Researcher: The target is an SRPBCC domain-containing protein from Paracoccaceae, possibly just one domain of it: MNPDEITRIVDVPVSPDRAWAFFVHRFAEWWPHAHCFCGEANLDTLFIDTQAGLWGEVTRTGERRAWGTARSAEPGRALSLGWQMDATVSPWVPETDPARASLIDISFDARGAGTRVTLRHHGFSRQGEPHAQAMRDAMIGLNRWHAWLALFRLFTTQGK

The starting binder is a nanobody, numbered sequentially along its chain rather than by an antibody scheme: QVQLQESGGGLVQPGGSLRLSCTASESLLGFDAMGWYRQISGKERELVARILIYTEDTDYSDSVKGRFTITRDNTKNTVYLQMNSLKRGDTAVYYCNALRDRFGLKRDIWGQGTQVTVSS

Predicted starting complex, target first:
Amino acid sequence: MNPDEITRIVDVPVSPDRAWAFFVHRFAEWWPHAHCFCGEANLDTLFIDTQAGLWGEVTRTGERRAWGTARSAEPGRALSLGWQMDATVSPWVPETDPARASLIDISFDARGAGTRVTLRHHGFSRQGEPHAQAMRDAMIGLNRWHAWLALFRLFTTQGK
Amino acid sequence: QVQLQESGGGLVQPGGSLRLSCTASESLLGFDAMGWYRQISGKERELVARILIYTEDTDYSDSVKGRFTITRDNTKNTVYLQMNSLKRGDTAVYYCNALRDRFGLKRDIWGQGTQVTVSS
């Protein structure tokens, strides 16, 4: 059984305010577009909407598909998201009950002139078994947060 | 339809070197990982080397560590396998693989394979 918490850390060469703004406001520019429910060919854009309290994708036909809630936001410091996905099927489908969502808590801490971004994906047990185990197994891999945060870091280094 | 084109196989003496190339028909940035597998005659296909496209993290089978090196060139949509200090046991068909994993929908794309023969 994989641990109930996955922690990933990336150091980026921009201030905490900029790192947070890039993460949230430029999500569609750094997130790999193949990683969505509708598929890259059908994807129009991605969003983290802290006002509406949702994050997810918009299809080319205008359909909004939530990945979960945007539970709290503290610009320059923190972000908390719900991960409402069901990994017991392939491809994954949305988890419709936000109380079953696993949780993603992200902190942005100054380190010199840059920022340490710490992402904790936890609370997988909220989805119950076998769903919790399926999501833990899917998310521990190096092709998930490890790779996605490496893309974020790369984005922050390109002088944008 | 994504295609992988391998090249660089051939006949080489023990102790020699070869470099395999695998060129994708689209950007490498569309894949999570690429790598090389081999099939030694009479055995199942096994991982040789894998590179995560975005992090460049690499993974090698124990039998090739220190002798083989996988690299990528995003500008040429190509992954390379440098094979040094080749042994007779490295004789196999080598297959390029690309992995895309869209929210649990896993797609493995395979090349047709290239023969590497290590023989005196």
């Amino acid at each position: 059984m994989n641990p109930d918490e996955i922690t990933r850390i990336v150091d980026v060469p921009v201030s905490p305010d900029r790192a947070w703004a890039f993460f949230v406001h430029r999500f569609a520019e750094w997130w790999p577009h193949a990683h969505c429910f509708c598929g890259e060919a059908n994807l129009d854009t991605l969003f983290i909407d802290t006002q509406a309290g949702l994050w997810g994708e918009v299809t080319r036909t205008g359909e909004r598909r939530a990945w979960g809630t945007a539970r709290s936001a503290e610009p320059g410091r923190a972000l908390s998201l719900g991960w409402q996905m069901d990994a017991t099927v392939s491809p994954w489908v949305p988890e419709t009950d936000p109380a079953r969502a696993s949780l993603i808590d992200i902190s942005f801490d100054a380190r010199g002139a840059g920022t340490r971004v710490t992402l904790r994906h936890h609370g997988f047990s909220r989805q119950g078994e076998p769903h919790a185990q399926a999501m833990r197994d899917a998310m521990i891999g190096l092709n998930r947060w490890h790779a996605w945060l490496a893309l974020f870091r790369l984005f922050t280094t390109q002088g944008k | 339809q994504v295609q992988l084109q391998e090249s660089g196989g051939g006949l080489v003496q023990p102790g020699g070197s070869l470099r395999l190339s695998c060129t994708a028909s689209e950007s490498l940035l569309g894949f999570d990982a690429m790598g090389w597998y081999r099939q030694i005659s009479g055995k199942e296909r096994e991982l040789v080397a894998r590179i995560l496209i975005y992090t460049e993290d690499t993974d090698y089978s124990d039998s090739v560590k220190g002798r083989f090196t996988i690299t990528r060139d995003n500008t040429k949509n190509t992954v390379y396998l440098q094979m040094n200090s080749l042994k007779r046991g490295d004789t196999a068909v080598y297959y390029c693989n690309a992995l895309r994993d869209r929210f649990g929908l896993k797609r493995d794309i395979w090349g047709q394979g290239t023969q590497v023969t290590v023989s005196s």

Where does it sit?

Modeller: All the structures and outcomes here are computed, and none is measured. The site takes in the target's loop residues around H35, P91 and R144, the strand residue W67, and a helix carrying H146 and L151. The nanobody's CDR1 meets H35 and N143, CDR2 lies along L142 and the helix, and CDR3 reaches H35, W92, R144 and their neighbours. This design is our first reference, and a candidate replaces the reference only by improving on it.

Researcher: What happens with Y54L in CDR2 and G104L in CDR3?

Modeller: That candidate is expected to be a much weaker binder, so the reference stays. In the reference, the binder's Y54 rests against target L151, and G104 makes a backbone hydrogen bond to target S90. The candidate has no reliable pose, so its contacts cannot be read. Leucine may crowd a turn that suits glycine, but either mutation could be responsible.

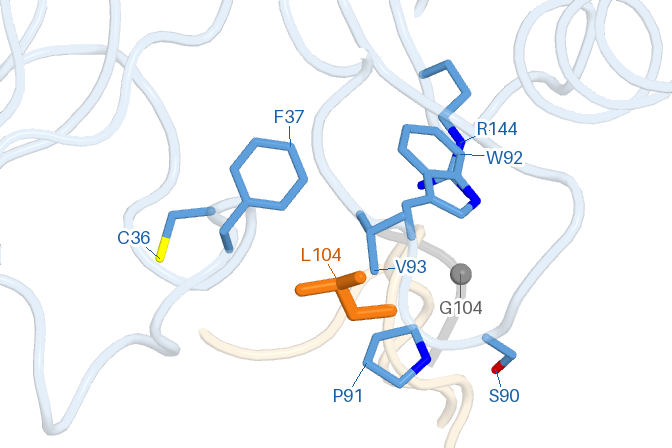
G104L, laid onto the earlier pose, with the old residue gray, the new one orange and target residues including S90, P91 and W92 blue. Dashes in these pictures mark polar contacts in a single prediction; only those that persist from model to model count as bonds in the text.

Researcher: And L52D, in CDR2?

Modeller: It is expected to bind about as well as the reference, and is not kept. The binder's L52 touches target L142, whereas aspartate finds no lasting partner. Other contacts rearrange: binder Y54 trades L151 for L142, L29 picks up L151, and D57 loses its hydrogen bond to H146. The gains and losses may roughly cancel.

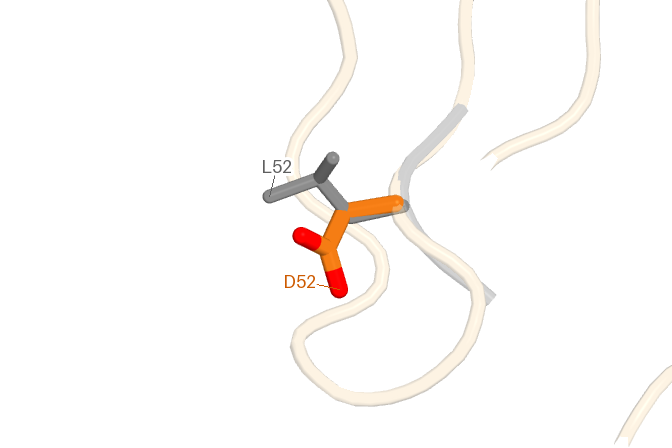
L52D, with the old binder laid onto the new pose and no target residue near enough to draw.

Researcher: What about D57P, further along that loop?

Modeller: We expect a weaker binder and leave it behind. The binder's D57 hydrogen-bonds to target H146, while proline leans on L142 instead, and binder L29 gains L151. That bond also disappears with L52D at no net cost, so proline's restriction of the backbone may be part of the problem.

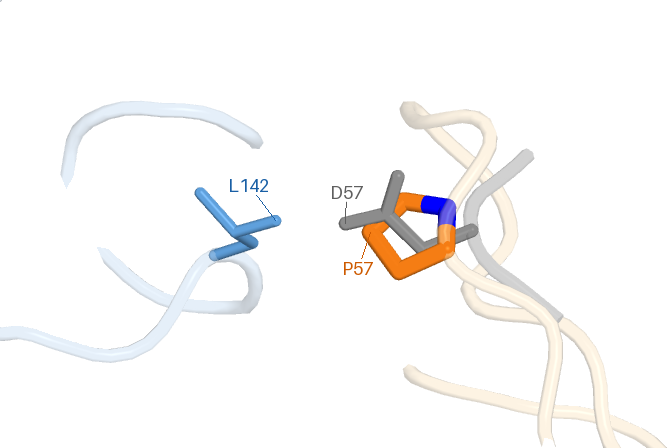
D57P beside target L142, with the old binder laid onto the new pose.

Researcher: Suppose G30S in CDR1 comes with R102S in CDR3.

Modeller: This pair is expected to give a stronger binder, and it becomes the reference. Binder position 30 makes no consistent contact either way. At 102, arginine lies against target A34, whereas serine hydrogen-bonds to its backbone. A short polar side chain plausibly suits that loop, although the two mutations cannot be separated. The gain comes despite binder D101 losing its bond to N143 and F103 losing touch with W148.

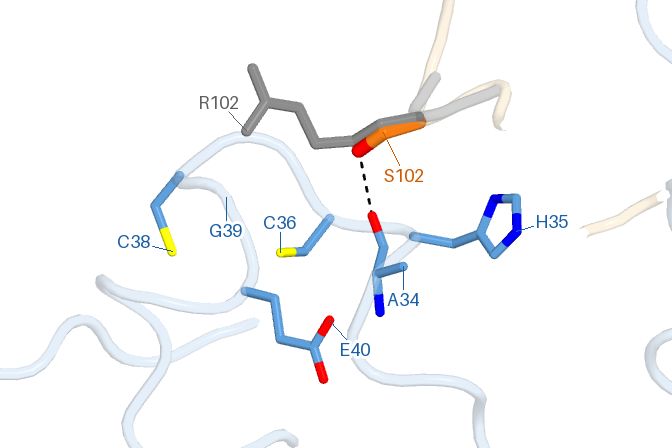
R102S near target A34, H35 and C36.

Researcher: How do D101E and L105F fare together in CDR3?

Modeller: The candidate is expected to be a weaker binder and is dropped. Glutamate at binder position 101 keeps the backbone bond to target H35 and the salt bridge with R144, and adds a hydrogen bond to N143. L105 only grazes target P91, and phenylalanine has no steady contact. Binder L29 and S102 gain contacts too, so the contacts do not explain the decline.

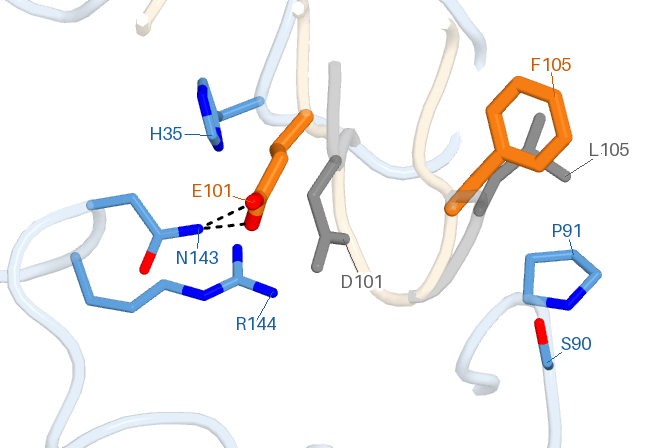
D101E and L105F with target H35, P91, N143 and R144.

Researcher: What does T55A do in CDR2?

Modeller: It is expected to make a stronger binder, so it joins G30S and R102S in the reference. Alanine rests on target H146 just as threonine does, and binder D57 now packs against that histidine as well. Trimming the branched side chain may let the loop settle more snugly on the helix.

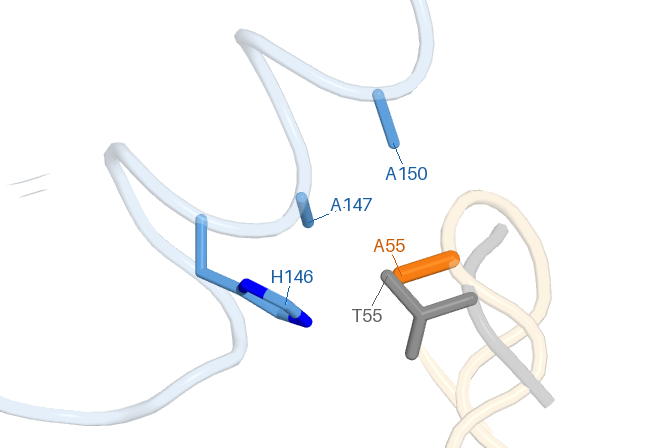
T55A beside target H146, A147 and A150.

Researcher: And D32E, in CDR1?

Modeller: A weaker binder is expected, and D32 stays. Both acids hydrogen-bond to target H35, and glutamate also packs against it, so no lost contact accounts for the result. The longer side chain may pay more in flexibility to make the same bond.

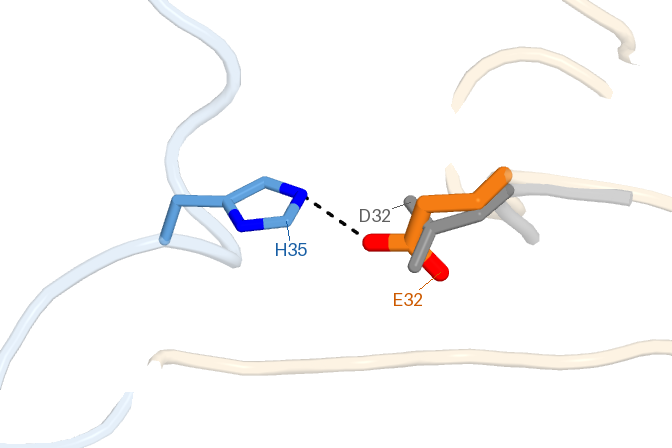
D32E beside target H35.

Researcher: Take L52V with S102G.

Modeller: Together they are expected to give a far weaker binder, and neither is kept. Valine preserves the binder's contact with target L142. Glycine gives up the serine's bond to the A34 backbone and makes a backbone bond to R144, while binder D101 regains N143. Glycine might loosen CDR3, but the valine could also contribute.

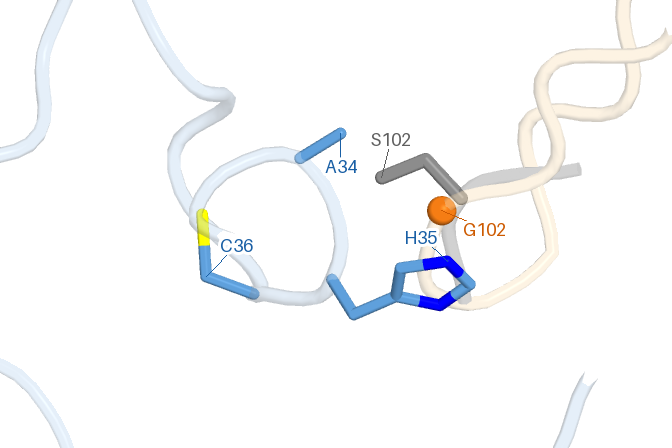
S102G near target A34, H35 and C36.

Researcher: What about F103L in CDR3?

Modeller: It is expected to be a weaker binder, so the reference holds. The binder's F103 nestles among target W31, H35, C36, F37, W67, W83, M85 and W92, and its backbone hydrogen-bonds to that of W92. Leucine keeps the bond but loses W31, W67, W83 and M85. Though hydrophobic, it seems too small to fill this largely aromatic pocket.

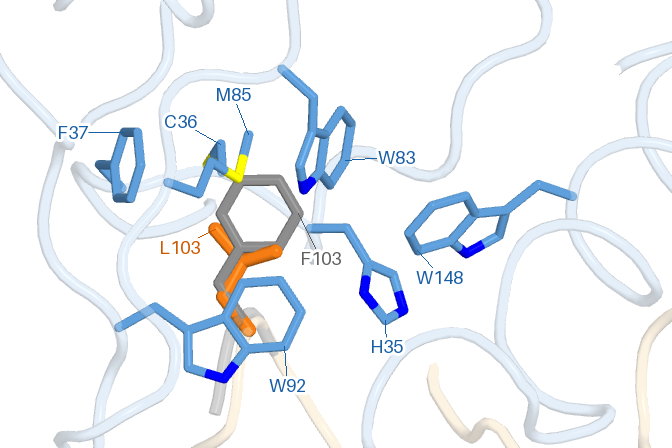
F103L among target residues including F37, W83, M85 and W92.

Researcher: And D32H combined with S102W?

Modeller: The expectation is a much weaker binder, with no change of reference. The mutations remove the side chains that hydrogen-bond to target H35 and the A34 backbone, and no trustworthy pose emerges. Bulky rings may fit poorly along that target loop, though we cannot tell which matters more.

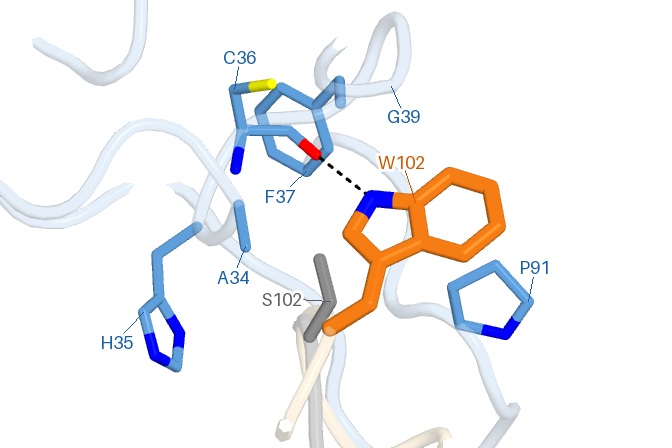
S102W near target A34, H35, C36 and F37.

Researcher: How about D101G, with S102R restoring the original arginine?

Modeller: This is expected to be a far weaker binder and is set aside. In the reference, binder D101 forms a salt bridge with target R144 and backbone bonds to H35 and R144, while S102 bonds to A34. The candidate's pose is too uncertain to interpret. The starting design accommodates R102, so arginine alone is an unlikely explanation, and losing the neighbouring acid may add to the cost.

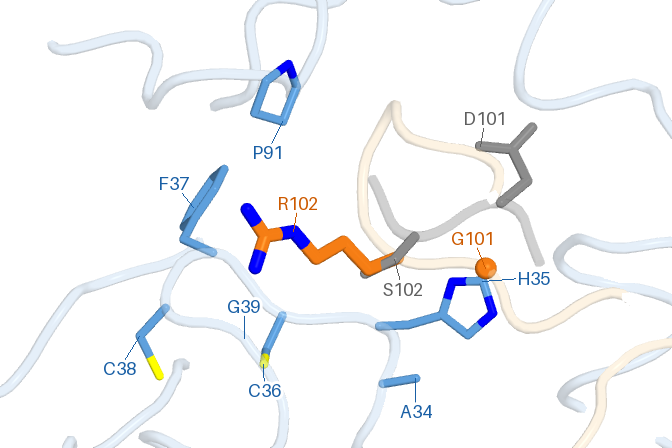
S102R and D101G, with target residues including A34, H35 and F37.

Researcher: What comes of F103S?

Modeller: A much weaker binder is expected, so phenylalanine stays. Serine retains the backbone bond to target W92, but of the pocket residues it touches only F37 and W92. Taken with the milder decline for leucine, this suggests that the pocket rewards nonpolar bulk and that the backbone bond cannot make up for its absence.

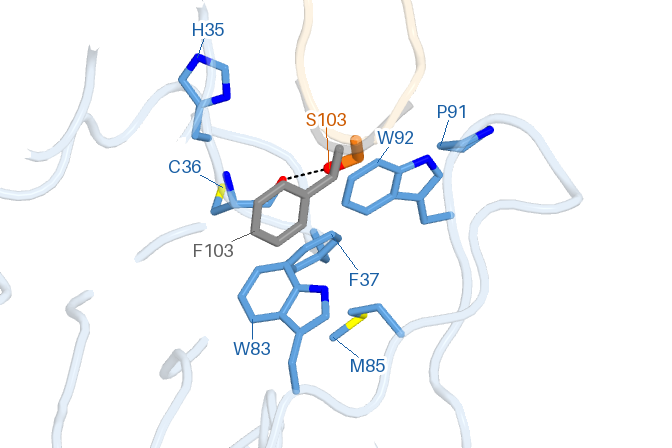
F103S among target residues including H35, F37, W83 and W92.

Researcher: And D101F on its own?

Modeller: That candidate is expected to be a weaker binder and is not adopted. Phenylalanine keeps the backbone bond to target R144, but loses the salt bridge and the bond to H35. The pose shifts: binder D32 leaves H35 for N143 and R144, L52 loses L142, and Y54 loses target P32. The new salt bridge from D32 to R144 may compensate only in part.

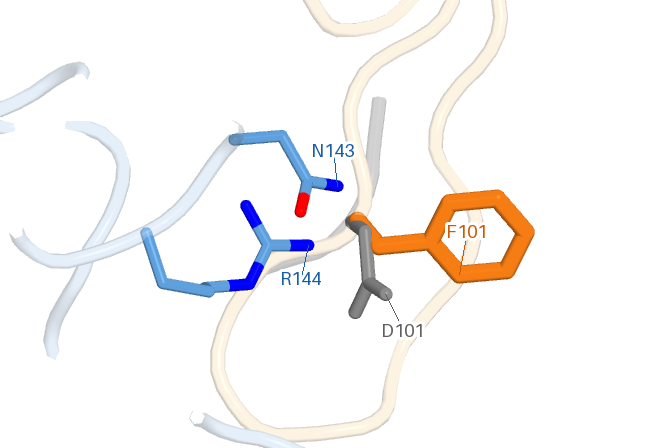
D101F beside target N143 and R144.

Researcher: What if D32A is paired with L52F?

Modeller: We expect a far weaker binder, and the reference stands. Alanine cannot make the aspartate's bond to target H35 and merely brushes N143, while phenylalanine loses the leucine's contact with L142. Binder Y54 also loses P32, though F103 gains W148. Since L52D gives up L142 without net harm, the missing acid or the added ring is a likelier cause than that lost contact.

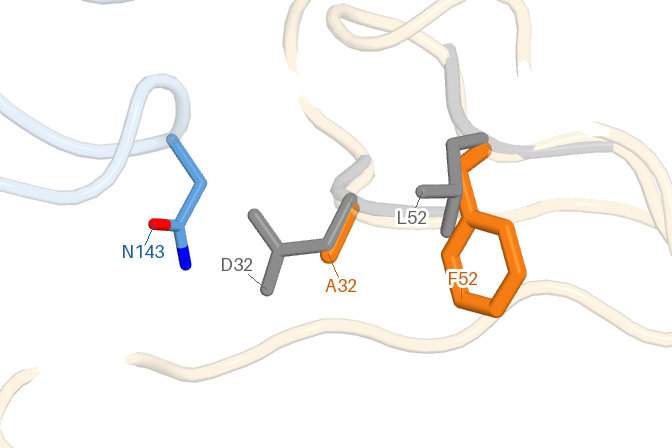
L52F and D32A with target N143, the old binder laid onto the new pose.

Researcher: How does L52D do alongside Y54M?

Modeller: The pair is expected to make a stronger binder, and both mutations enter the reference. The binder's D52 again has no stable partner. Tyrosine at 54 touches target P32, A147 and L151, whereas methionine lies along L142, N143, H146 and A147. The pose shifts, bringing binder L29 onto A150 and L151, and E26 close to the similarly charged target E40. Binder D32 lets go of H35, and D57 of H146. Flexible methionine may follow the start of the helix better than a rigid ring, but it never appears without D52, so the credit goes to the pair.

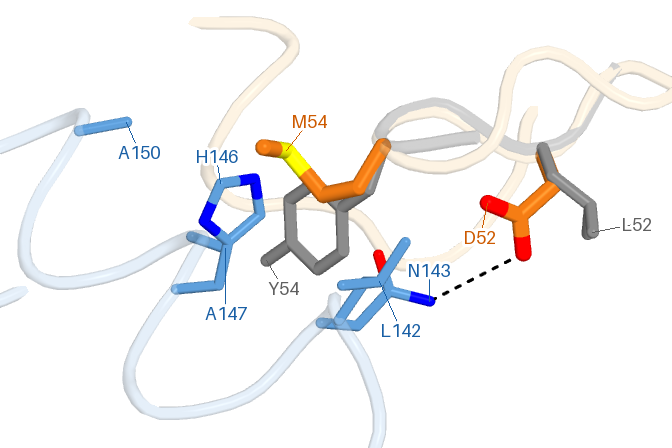
Y54M and L52D with target L142, N143, H146, A147 and A150, the old binder laid onto the new pose.

Researcher: What about F31N and D32S in CDR1?

Modeller: The result is expected to be a much weaker binder, so neither carries forward. In this reference, binder F31 skims target N143, while D32 packs on N143 and forms a salt bridge with R144. Neither replacement holds a contact. The pose moves, and binder L29 loses A150 while M54 loses L142 and N143. D101 picks up R144 and H35, and L105 settles on P91, but these apparently do not offset the losses.

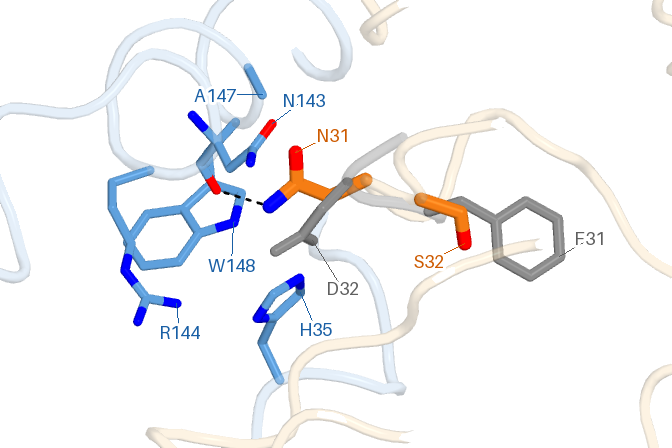
D32S and F31N near target H35, N143 and R144, with the old binder laid onto the new pose.

Researcher: And L105M in CDR3?

Modeller: It is expected to be an equally good binder, which leaves the reference unchanged. Methionine rests more fully on target P91 than leucine does, but that extra contact seems to count for little.

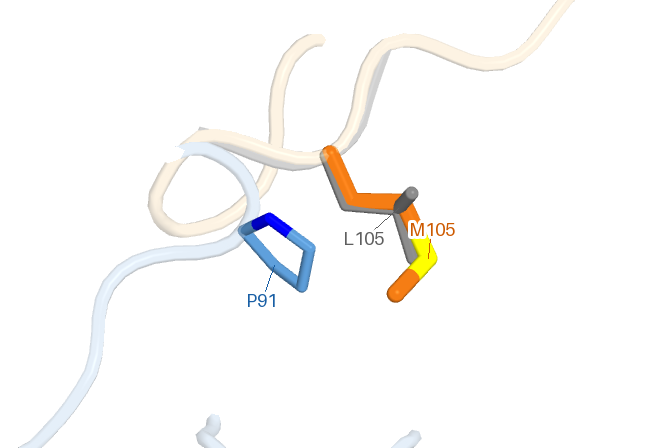
L105M beside target P91.

Researcher: What happens with E26I in CDR1 and L105D?

Modeller: A far weaker binder is expected, and the candidate is discarded. Isoleucine removes the binder's negative charge near target E40 but makes no lasting contact. Aspartate lies against P91, and binder R100 and S102 lose their packing and hydrogen bond, respectively, with target H35. A charge against the nonpolar proline may unsettle CDR3, although neither mutation is seen alone.

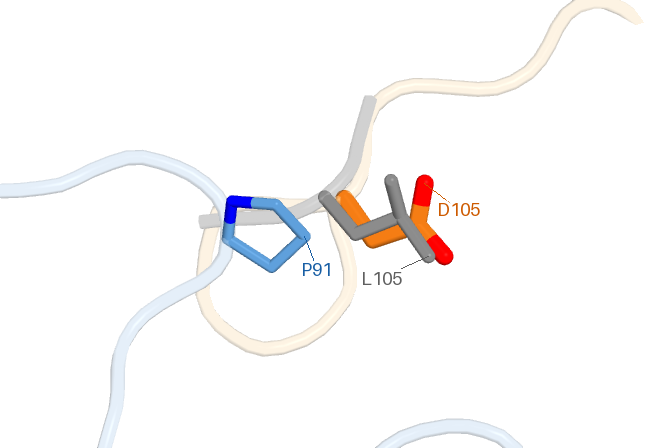
L105D beside target P91.

Researcher: Which design is best overall?

Modeller: The one carrying G30S, L52D, Y54M, T55A and R102S is expected to be a much stronger binder than the start, and its interface is predicted with confidence: QVQLQESGGGLVQPGGSLRLSCTASESLLSFDAMGWYRQISGKERELVARIDIMAEDTDYSDSVKGRFTITRDNTKNTVYLQMNSLKRGDTAVYYCNALRDSFGLKRDIWGQGTQVTVSS

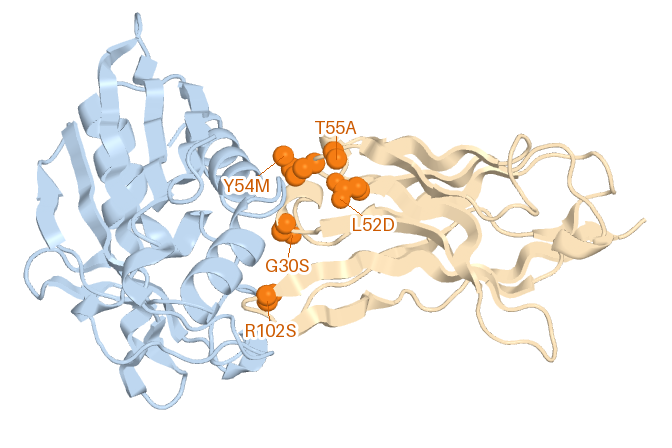
The whole final complex, with the target pale blue, the binder pale orange and the side chains that differ from the start as orange spheres.

Researcher: So what does this target want from a binder?

Modeller: The predictions favor phenylalanine at binder position 103, filling the pocket around target F37, W67, W83 and W92. Around it they favor D101 by R144, serine at 102 bonding to A34 and H35, and glycine at 104 bonding to S90, though the evidence for the last two comes from paired mutations. Aspartate is preferred at 32, where it ends up pairing with R144. Along the target helix they favor a small alanine at 55 and methionine at 54 together with D52, with L29 covering A150 and L151. Leucine and methionine serve equally at 105.

They argue against shrinking F103, lengthening D32, or putting a ring at 101 or proline at 57. Bulk at 102 or 104 and charge at 105 are suspect, with less certainty. Extra contacts alone do not reliably improve predicted binding.